# Minibinder edits against the EthD protein of *Bordetella ansorpii*

The target was the EthD protein from *Bordetella ansorpii*, which may be one domain of a longer sequence: MIKHISLINRHQNESVADFRAYWLNVHSQLVKGALPGLRKYVANFPVDVSDSEPLASGRHLSCDAIVELHFDSLDALKAAIRSPDWQSEKRKASSARLMELSLNQYMIAEEVSISLDA

The starting design was an 80-residue minibinder: SSRREEEYERRKEAMVEEIERMIENGVSKEEIFEVLKASYRQGNDISFMYEVVRELLRREPGYRELLEEILDMLALLDLV

Structure prediction before any mutation:
């Protein structure tokens, strides 16, 4: 399985709560309808551990969310980003509303599950 | 307002001309992409970036392959 993994950040002066609400209630619905071949769509939000030692210690990743989109192959991913619905102005406007795109970083990764079976 | 629309069109034309010069000078797609990304920091949105590249496609059909690759790079950055 191939996945696109992004580190994203909300716009300046937007609350975390408003960022999450827009994503989960509005933006995600557009994405679900716009990406042919999307197999799984995951949002990872930071958990506040500032009062929880030893979890509060150390250097933490600095972003507002990590996003995972799963596809069967590199060819499926390439076809998805070229789809008419992904290229729509409505979807692009939603992405711009959601996040500060100049801060985005991403990778394209192979998912390898390591069995926990004994 | 119309003042904001005129400024938007002015910024778009300036960016199109800058990237057109970069293409003519053989600048890589990666460097062109970084120029587009830098314009976000100047208050432009993703629709602006796509409009710049689409206008270049209209003006410079001889660079279609390069410009379509840049559109793919925008779409990957935007894939959320």
């Amino acid at each position: 399985m191939i996945k696109h993994i992004s580190l994203i950040n909300r716009h300046q002066n937007e609350s975390v709560a408003d960022f999450r609400a827009y994503w989960l209630n509005v933006h995600s619905q557009l994405v679900k309808g716009a990406l042919p071949g999307l197999r799984k769509y995951v949002a990872n939000f930071p958990v506040d551990v500032s009062d929880s030692e030893p979890l509060a210690s150390g250097r933490h990743l600095s972003c507002d969310a990590i996003v995972e989109l799963h596809f069967d192959s590199l060819d499926a991913l390439k076809a998805a980003i070229r789809s008419p619905d992904w290229q729509s102005e409505k979807r692009k406007a939603s992405s711009a509303r959601l996040m500060e795109l100049s801060l985005n970083q991403y990778m394209i990764a192979e998912e390898v599950s390591i069995s926990l079976d004994a | 307002s119309s003042r904001r629309e005129e400024e938007y069109e002015r910024r778009k034309e300036a960016m199109v001309e800058e990237i057109e010069r970069m293409i003519e000078n053989g600048v890589s797609k990666e460097e062109i992409f970084e120029v587009l990304k830098a314009s976000y920091r100047q208050g432009n949105d993703i629709s602006f970036m796509y409009e710049v590249v689409r206008e270049l496609l209209r003006r410079e059909p001889g660079y279609r392959e390069l410009l379509e690759e840049i559109l793919d790079m925008l779409a990957l950055l935007d894939l959320v």

Structures and binding effects alike were computed from models, and none has been tested by experiment.

## The end of helix 4 and the terminal loop

L76K was scored first, against the starting design. Predicted verdict: loss. Binder L76, in helix 4, had packed on target I81, Y106 and I108, while its backbone hydrogen bonded to H4. With K76 the model gave no placement reliable enough to read contacts from. A charged lysine probably suits this greasy patch poorly. The starting design remained the working design.

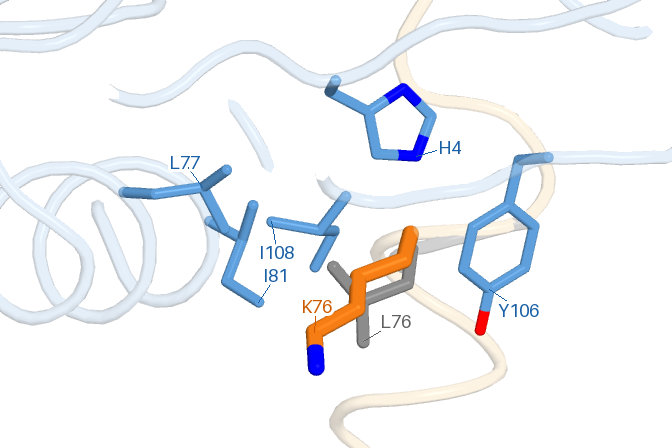
Close-up of L76K, with the old side chain in gray, the new one in orange and target residues H4, L77, I81, Y106 and I108 in blue. Each close-up shows one of several predicted models, with close polar atoms joined by dashes; the discussion ignores those that don't recur across predictions.

Carrying L79K, the complex with the target was predicted to be far less stable than the working design, which was kept. Binder L79 sits in the loop after helix 4 and had packed on target H4, L35, L69, I81 and W86. The lysine could not be placed with confidence. The likely problem was again a charge put where the surroundings are mostly nonpolar.

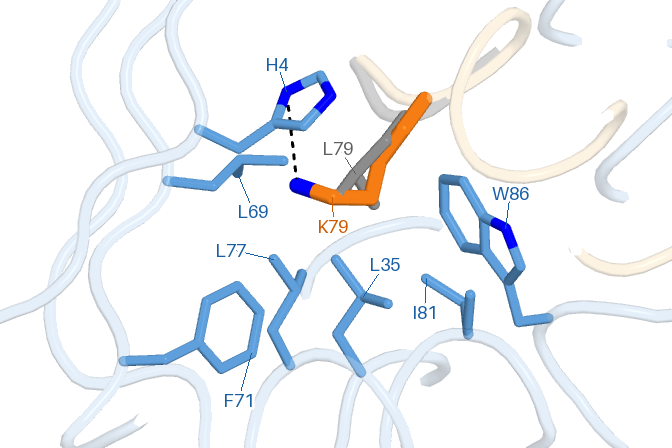
Close-up of L79K with target residues H4, L35, L69, F71, L77, I81 and W86.

The reading on L77Q was probably no real difference in predicted affinity, so the edit was not carried forward. Binder L77, in helix 4, had packed on target N104 and Y106, with a backbone hydrogen bond to N104. Q77 kept that bond, and its side chain added hydrogen bonds to the backbone of L101 and N104. These polar contacts may have made up for the lost packing.

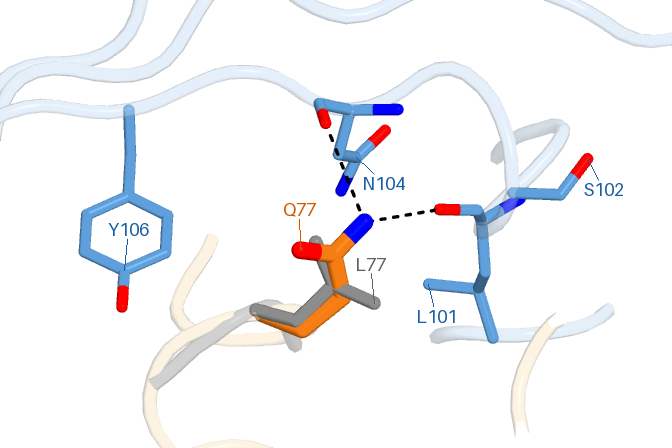
Close-up of L77Q with target residues L101, S102, N104 and Y106.

With L76V, the complex was predicted to form less readily than that of the working design, which stood. V76 kept the backbone hydrogen bond to H4 and the packing on Y106, but lost I81 and I108. Elsewhere, binder L79 gained packing on target L77, while I46 lost K92 and V80 lost W23. Valine is nonpolar but smaller than leucine, and probably filled the space less well.

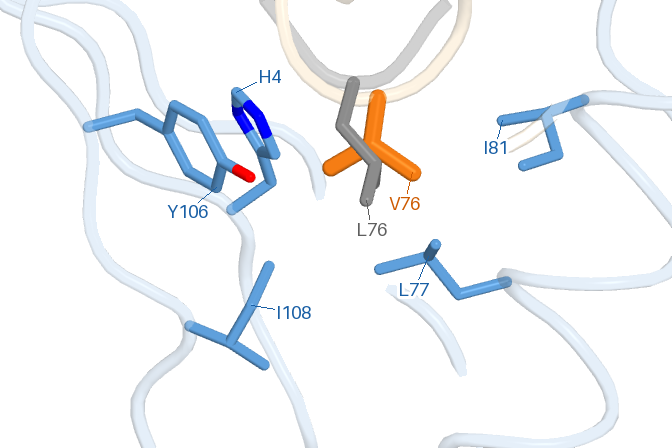
Close-up of L76V with target residues H4, L77, I81, Y106 and I108.

## Helix 4 and the chain end

Following L71W/V80G, the complex was predicted to be more stable, and this variant became the working design. Binder L71, in helix 4, had no steady target contact, whereas W71 packed on Q87. V80, in the terminal loop, had packed on target I8, W23, V67 and M99 with a backbone hydrogen bond to H27; G80 kept only a backbone hydrogen bond, now to Y41. The large aromatic side chain may have helped, but the pair was scored together, so neither edit can be credited alone.

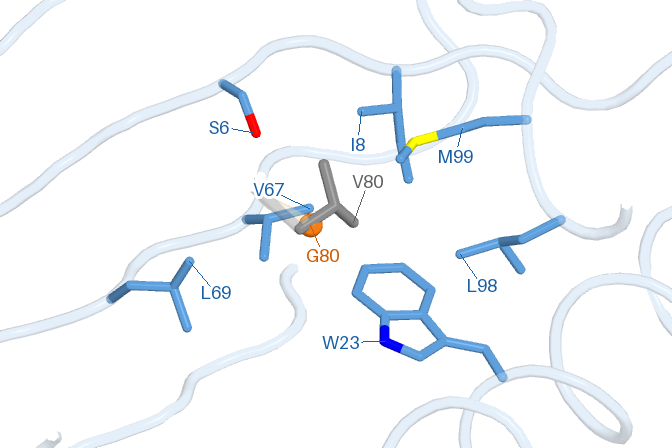
Close-up of V80G with target residues S6, I8, W23, V67, L69, L98 and M99.

D72Y was scored next. Predicted verdict: neutral, and the working design was unchanged. Binder D72, in helix 4, had packed on target I81 and formed a salt bridge with R82. Y72 gave up the salt bridge but packed on K78 and I81. Nearby, W71 gained packing on I81 and R82, and L79 on target L77, while Y50 lost Q87 and L76 lost target L77 and I81. The new packing may have offset the lost charge pairing.

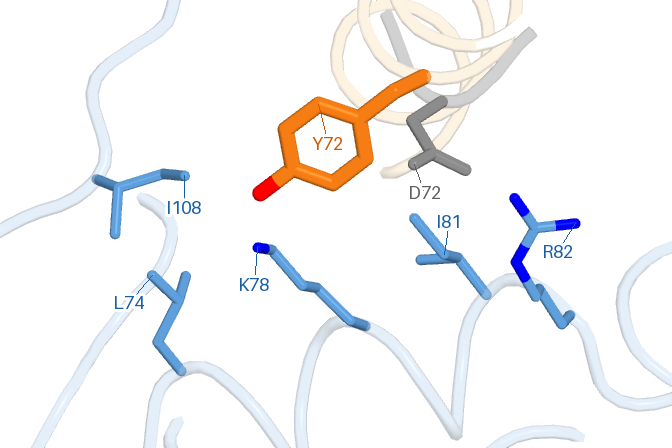
Close-up of D72Y with target residues L74, K78, I81, R82 and I108.

## Helix 2 and the terminal loop

Carrying K37S/L79Y, the complex appeared far less stable than the working design in the prediction, and the variant was dropped. Binder K37, in helix 2, had touched target S102 and N104 only lightly, while L79 had packed on H4, L35, L69, I81 and W86. Neither new side chain could be placed reliably. Tyrosine is bulkier and more polar than leucine, which may have hurt at position 79, but the pair does not show how the loss was shared.

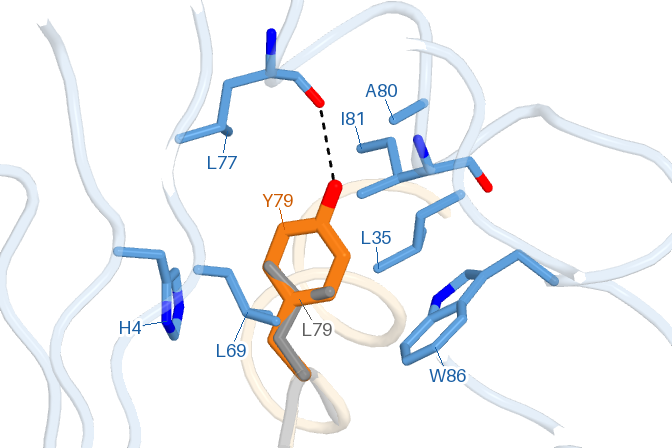
Close-up of L79Y with target residues H4, L35, L69, L77, A80, I81 and W86.

The reading on F33N was probably a large loss in predicted affinity, and the working design stayed in place. Binder F33, in helix 2, had made only slight contact with target Y106, and N33 had no trustworthy placement. So small a contact does not explain so large a loss. Exchanging a nonpolar aromatic for a polar side chain may have disturbed the binder itself, though the contacts cannot show this.

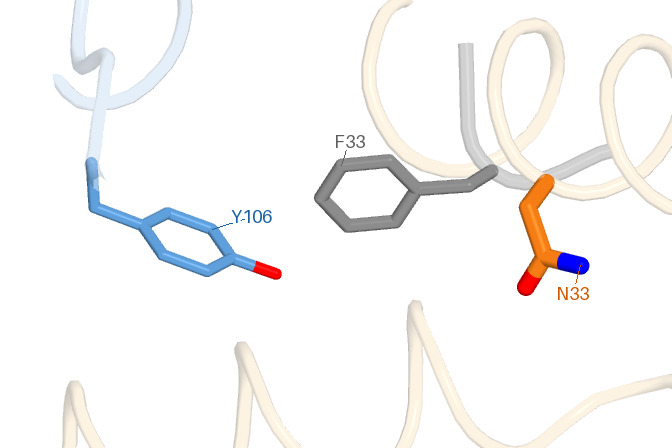
Close-up of F33N, with the variant laid onto the earlier design's pose, and target residue Y106.

## Helix 3 and its helix 4 neighbors

With Y50L, the complex was predicted to form more readily, and the edit was carried into the working design. Binder Y50, in helix 3, had hydrogen bonded to target Q87 and packed on Q87 and K92; L50 only grazed both. Other binder residues gained contacts: K37 packed on S102 and its side chain hydrogen bonded to the backbone of N104, while W71 added packing on R82. The smaller leucine may have let these neighbors settle better.

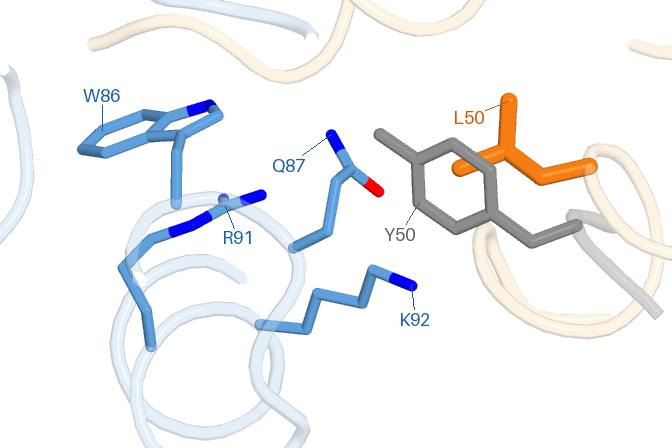
Close-up of Y50L with target residues W86, Q87, R91 and K92.

Following W71Q, the complex was predicted to be much less stable, and W71 was retained. The tryptophan had packed on target R82 and Q87; Q71 made no steady contact. D78 also lost its backbone hydrogen bond to R91, although S47 gained a hydrogen bond to K92. Glutamine lacks the broad aromatic surface of tryptophan, which is the likely reason.

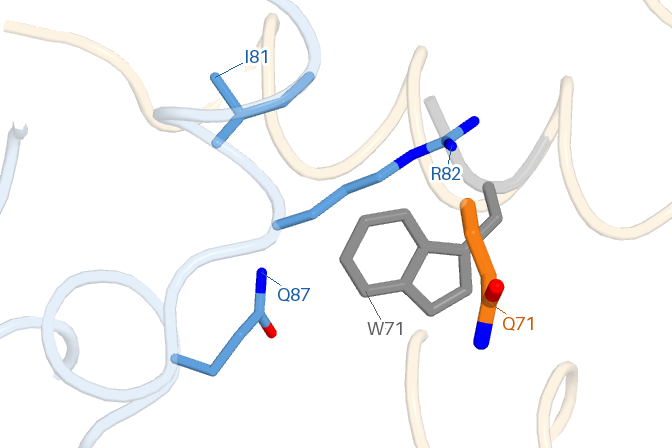
Close-up of W71Q with target residues I81, R82 and Q87.

L76Q was then scored. Predicted verdict: loss, with no change to the working design. Binder L76 had packed on target H4, L77, I81, Y106 and I108; Q76 hydrogen bonded to H4 but packed only on H4 and Y106. D78 gained packing on S95, and L79 a backbone hydrogen bond to S6. Against that, I46 lost L101, L77 lost N104, and D78 lost its backbone hydrogen bond to R91. A polar side chain probably could not replace leucine's nonpolar packing.

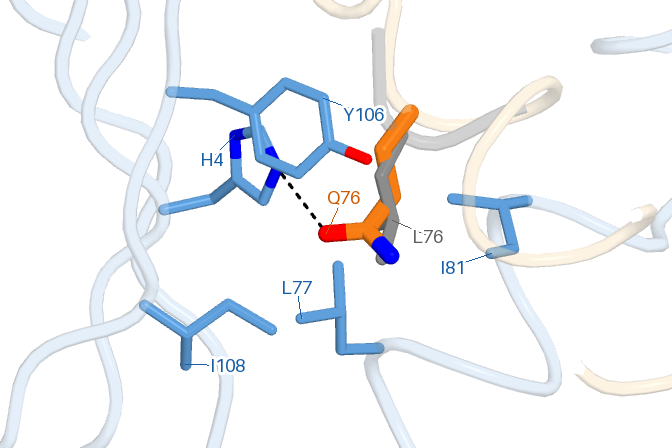
Close-up of L76Q with target residues H4, L77, I81, Y106 and I108.

## Helix 2 contacts, helix 4 and the loop acid

Carrying Y40M, the complex appeared as stable as the working design in the prediction, and the edit was not adopted. Binder Y40, in helix 2, had hydrogen bonded to target E100 and packed on E100, L101 and S102. M40 kept only L101 and S102, and both I46 and L77 lost packing on L101. The flexible, nonpolar methionine apparently served about as well without the E100 contact.

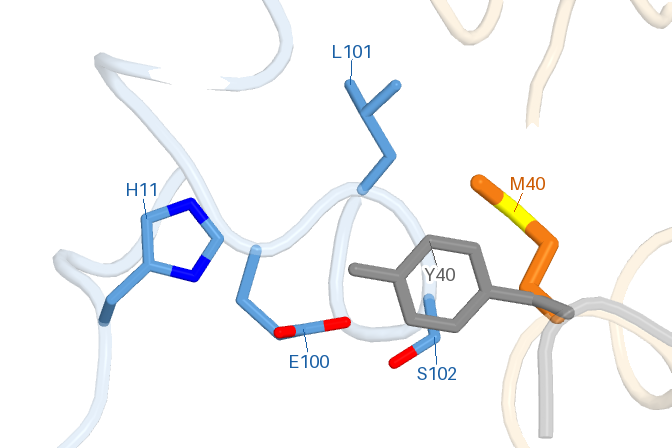
Close-up of Y40M with target residues H11, E100, L101 and S102.

The reading on Y40F/D72A was probably a loss in predicted affinity, so neither edit was kept. F40 held L101 and S102 but lost E100. A72 only brushed I81 and had no salt bridge with R82. W71 gained packing on I81, while I46 and L77 lost L101. Alanine offers neither charge nor bulk to replace the aspartate, which may have contributed, but the two edits were not separated.

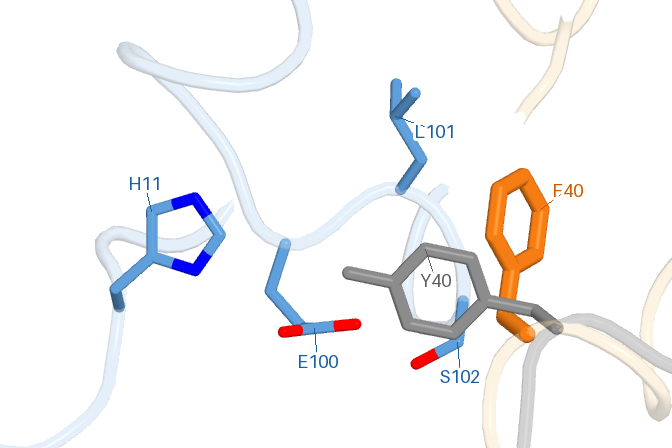
Close-up of Y40F with target residues H11, E100, L101 and S102.

With D78L, the complex was predicted to form far less readily, and D78 was kept. In the loop after helix 4, D78 had made a salt bridge and a backbone hydrogen bond with target R91. L78 instead packed on W86, K92 and S95, with a backbone hydrogen bond to S95. S47 gained a hydrogen bond to K92 and G80 a backbone one to W23, while Y40 lost E100 and L77 lost L101. Losing the negative charge opposite R91 probably outweighed the added packing.

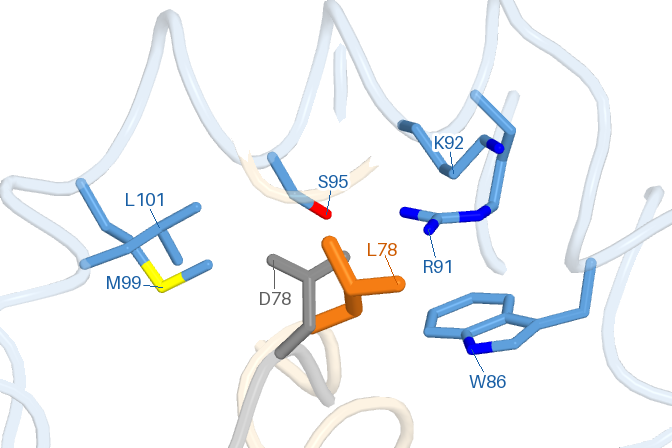
Close-up of D78L with target residues W86, R91, K92, S95, M99 and L101.

Following Y40L, the complex was predicted to be more stable, and the edit joined the working design. L40 packed on L101 and S102 but gave up both contacts with E100. S47 gained a hydrogen bond to K92, and L77 lost L101. A nonpolar side chain suits L101, but M40 had reached the same two residues without a predicted gain, so the contacts do not fully explain leucine's advantage.

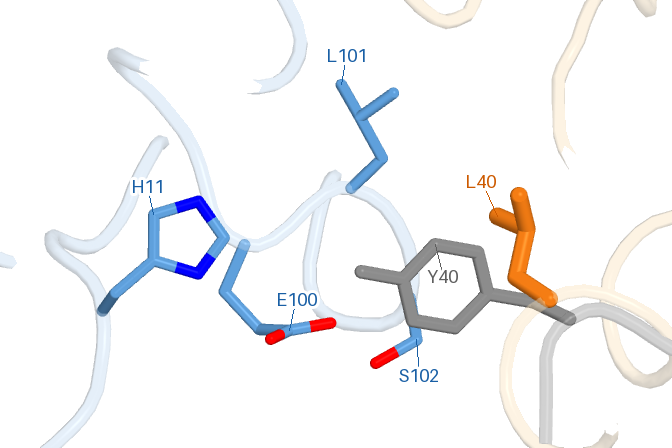
Close-up of Y40L with target residues H11, E100, L101 and S102.

F33L/L40K was scored on that design. Predicted verdict: a large loss, and the working design remained as it was. F33 had touched Y106 lightly, and L40 had packed on L101 and S102; neither replacement had a dependable placement. A lysine charge beside L101 may have been unfavorable, but the share owed to each edit is unknown.

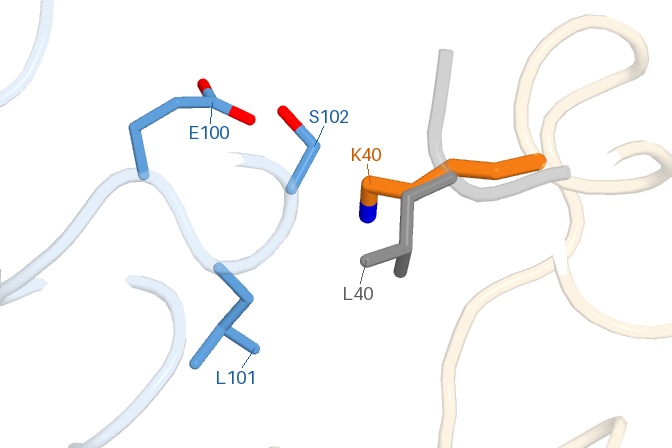
Close-up of L40K with target residues E100, L101 and S102.

## Helix 3 and helix 4 together

Carrying L50Y/L77Q, the complex appeared less stable than the working design in the prediction, and both leucines stayed. Y50 regained packing on Q87 and K92. Q77 kept the backbone hydrogen bond and packing at N104 and added side-chain hydrogen bonds to the backbone of L101 and N104, but lost Y106. K37 lost its hydrogen bond to N104, W71 its packing on R82, and M73 its backbone hydrogen bond to Y106. Because L77Q alone had been neutral in the starting design, the bulkier Y50 is a plausible cause, though not an isolated one.

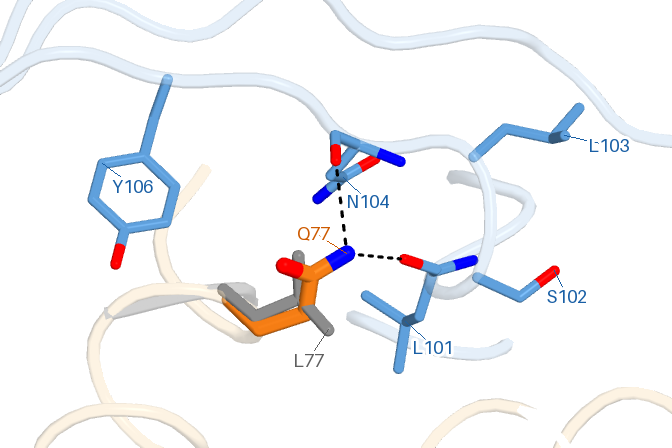
Close-up of L77Q with target residues L101, S102, L103, N104 and Y106.

## The overall best design

The best design was the one reached with Y40L. It differed from the start by Y40L, Y50L, L71W and V80G, and was predicted to bind far better: SSRREEEYERRKEAMVEEIERMIENGVSKEEIFEVLKASLRQGNDISFMLEVVRELLRREPGYRELLEEIWDMLALLDLG

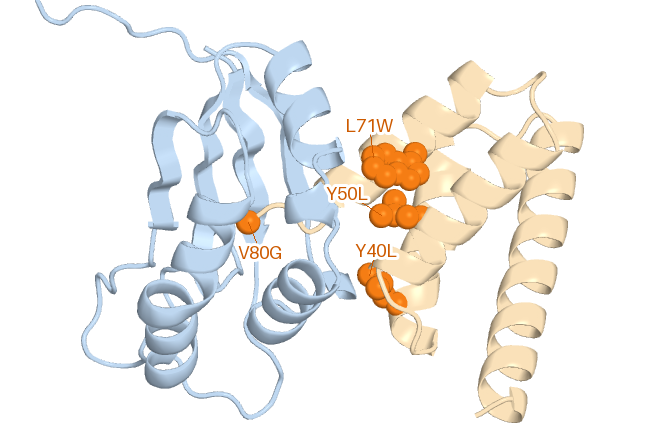
The whole final complex, with the target in pale blue, the binder in pale orange and the side chains that differ from the start as orange spheres.

## What this target wants from a binder

The predictions favored a nonpolar core at the end of the binder's helix 4. Position 76 called for leucine against target I81, Y106 and I108: lysine, glutamine and even valine all scored worse. Position 79 also favored leucine, set among H4, L35, L69, I81 and W86. Lysine there was strongly unfavorable, and so was tyrosine, though it was tried only alongside K37S.

Around this core, the predictions favored a broad aromatic at 71, against R82 and Q87, and an acid at 78, facing R91. Position 72 was more forgiving: tyrosine matched aspartate, while alanine appeared only in a losing pair. Position 77 accepted glutamine once, but not when combined with L50Y.

On helices 2 and 3, leucine was favored at 40, beside L101 and S102, and at 50, where a light touch on Q87 and K92 scored better than tyrosine's fuller contact. F33 is best left alone, although its contacts do not explain why. The value of G80 remains open, since V80G was never scored by itself.

What to avoid, by these predictions, is lysine or a polar side chain in the leucine core, loss of the acid opposite R91, and judging an edit only by the number of contacts it adds.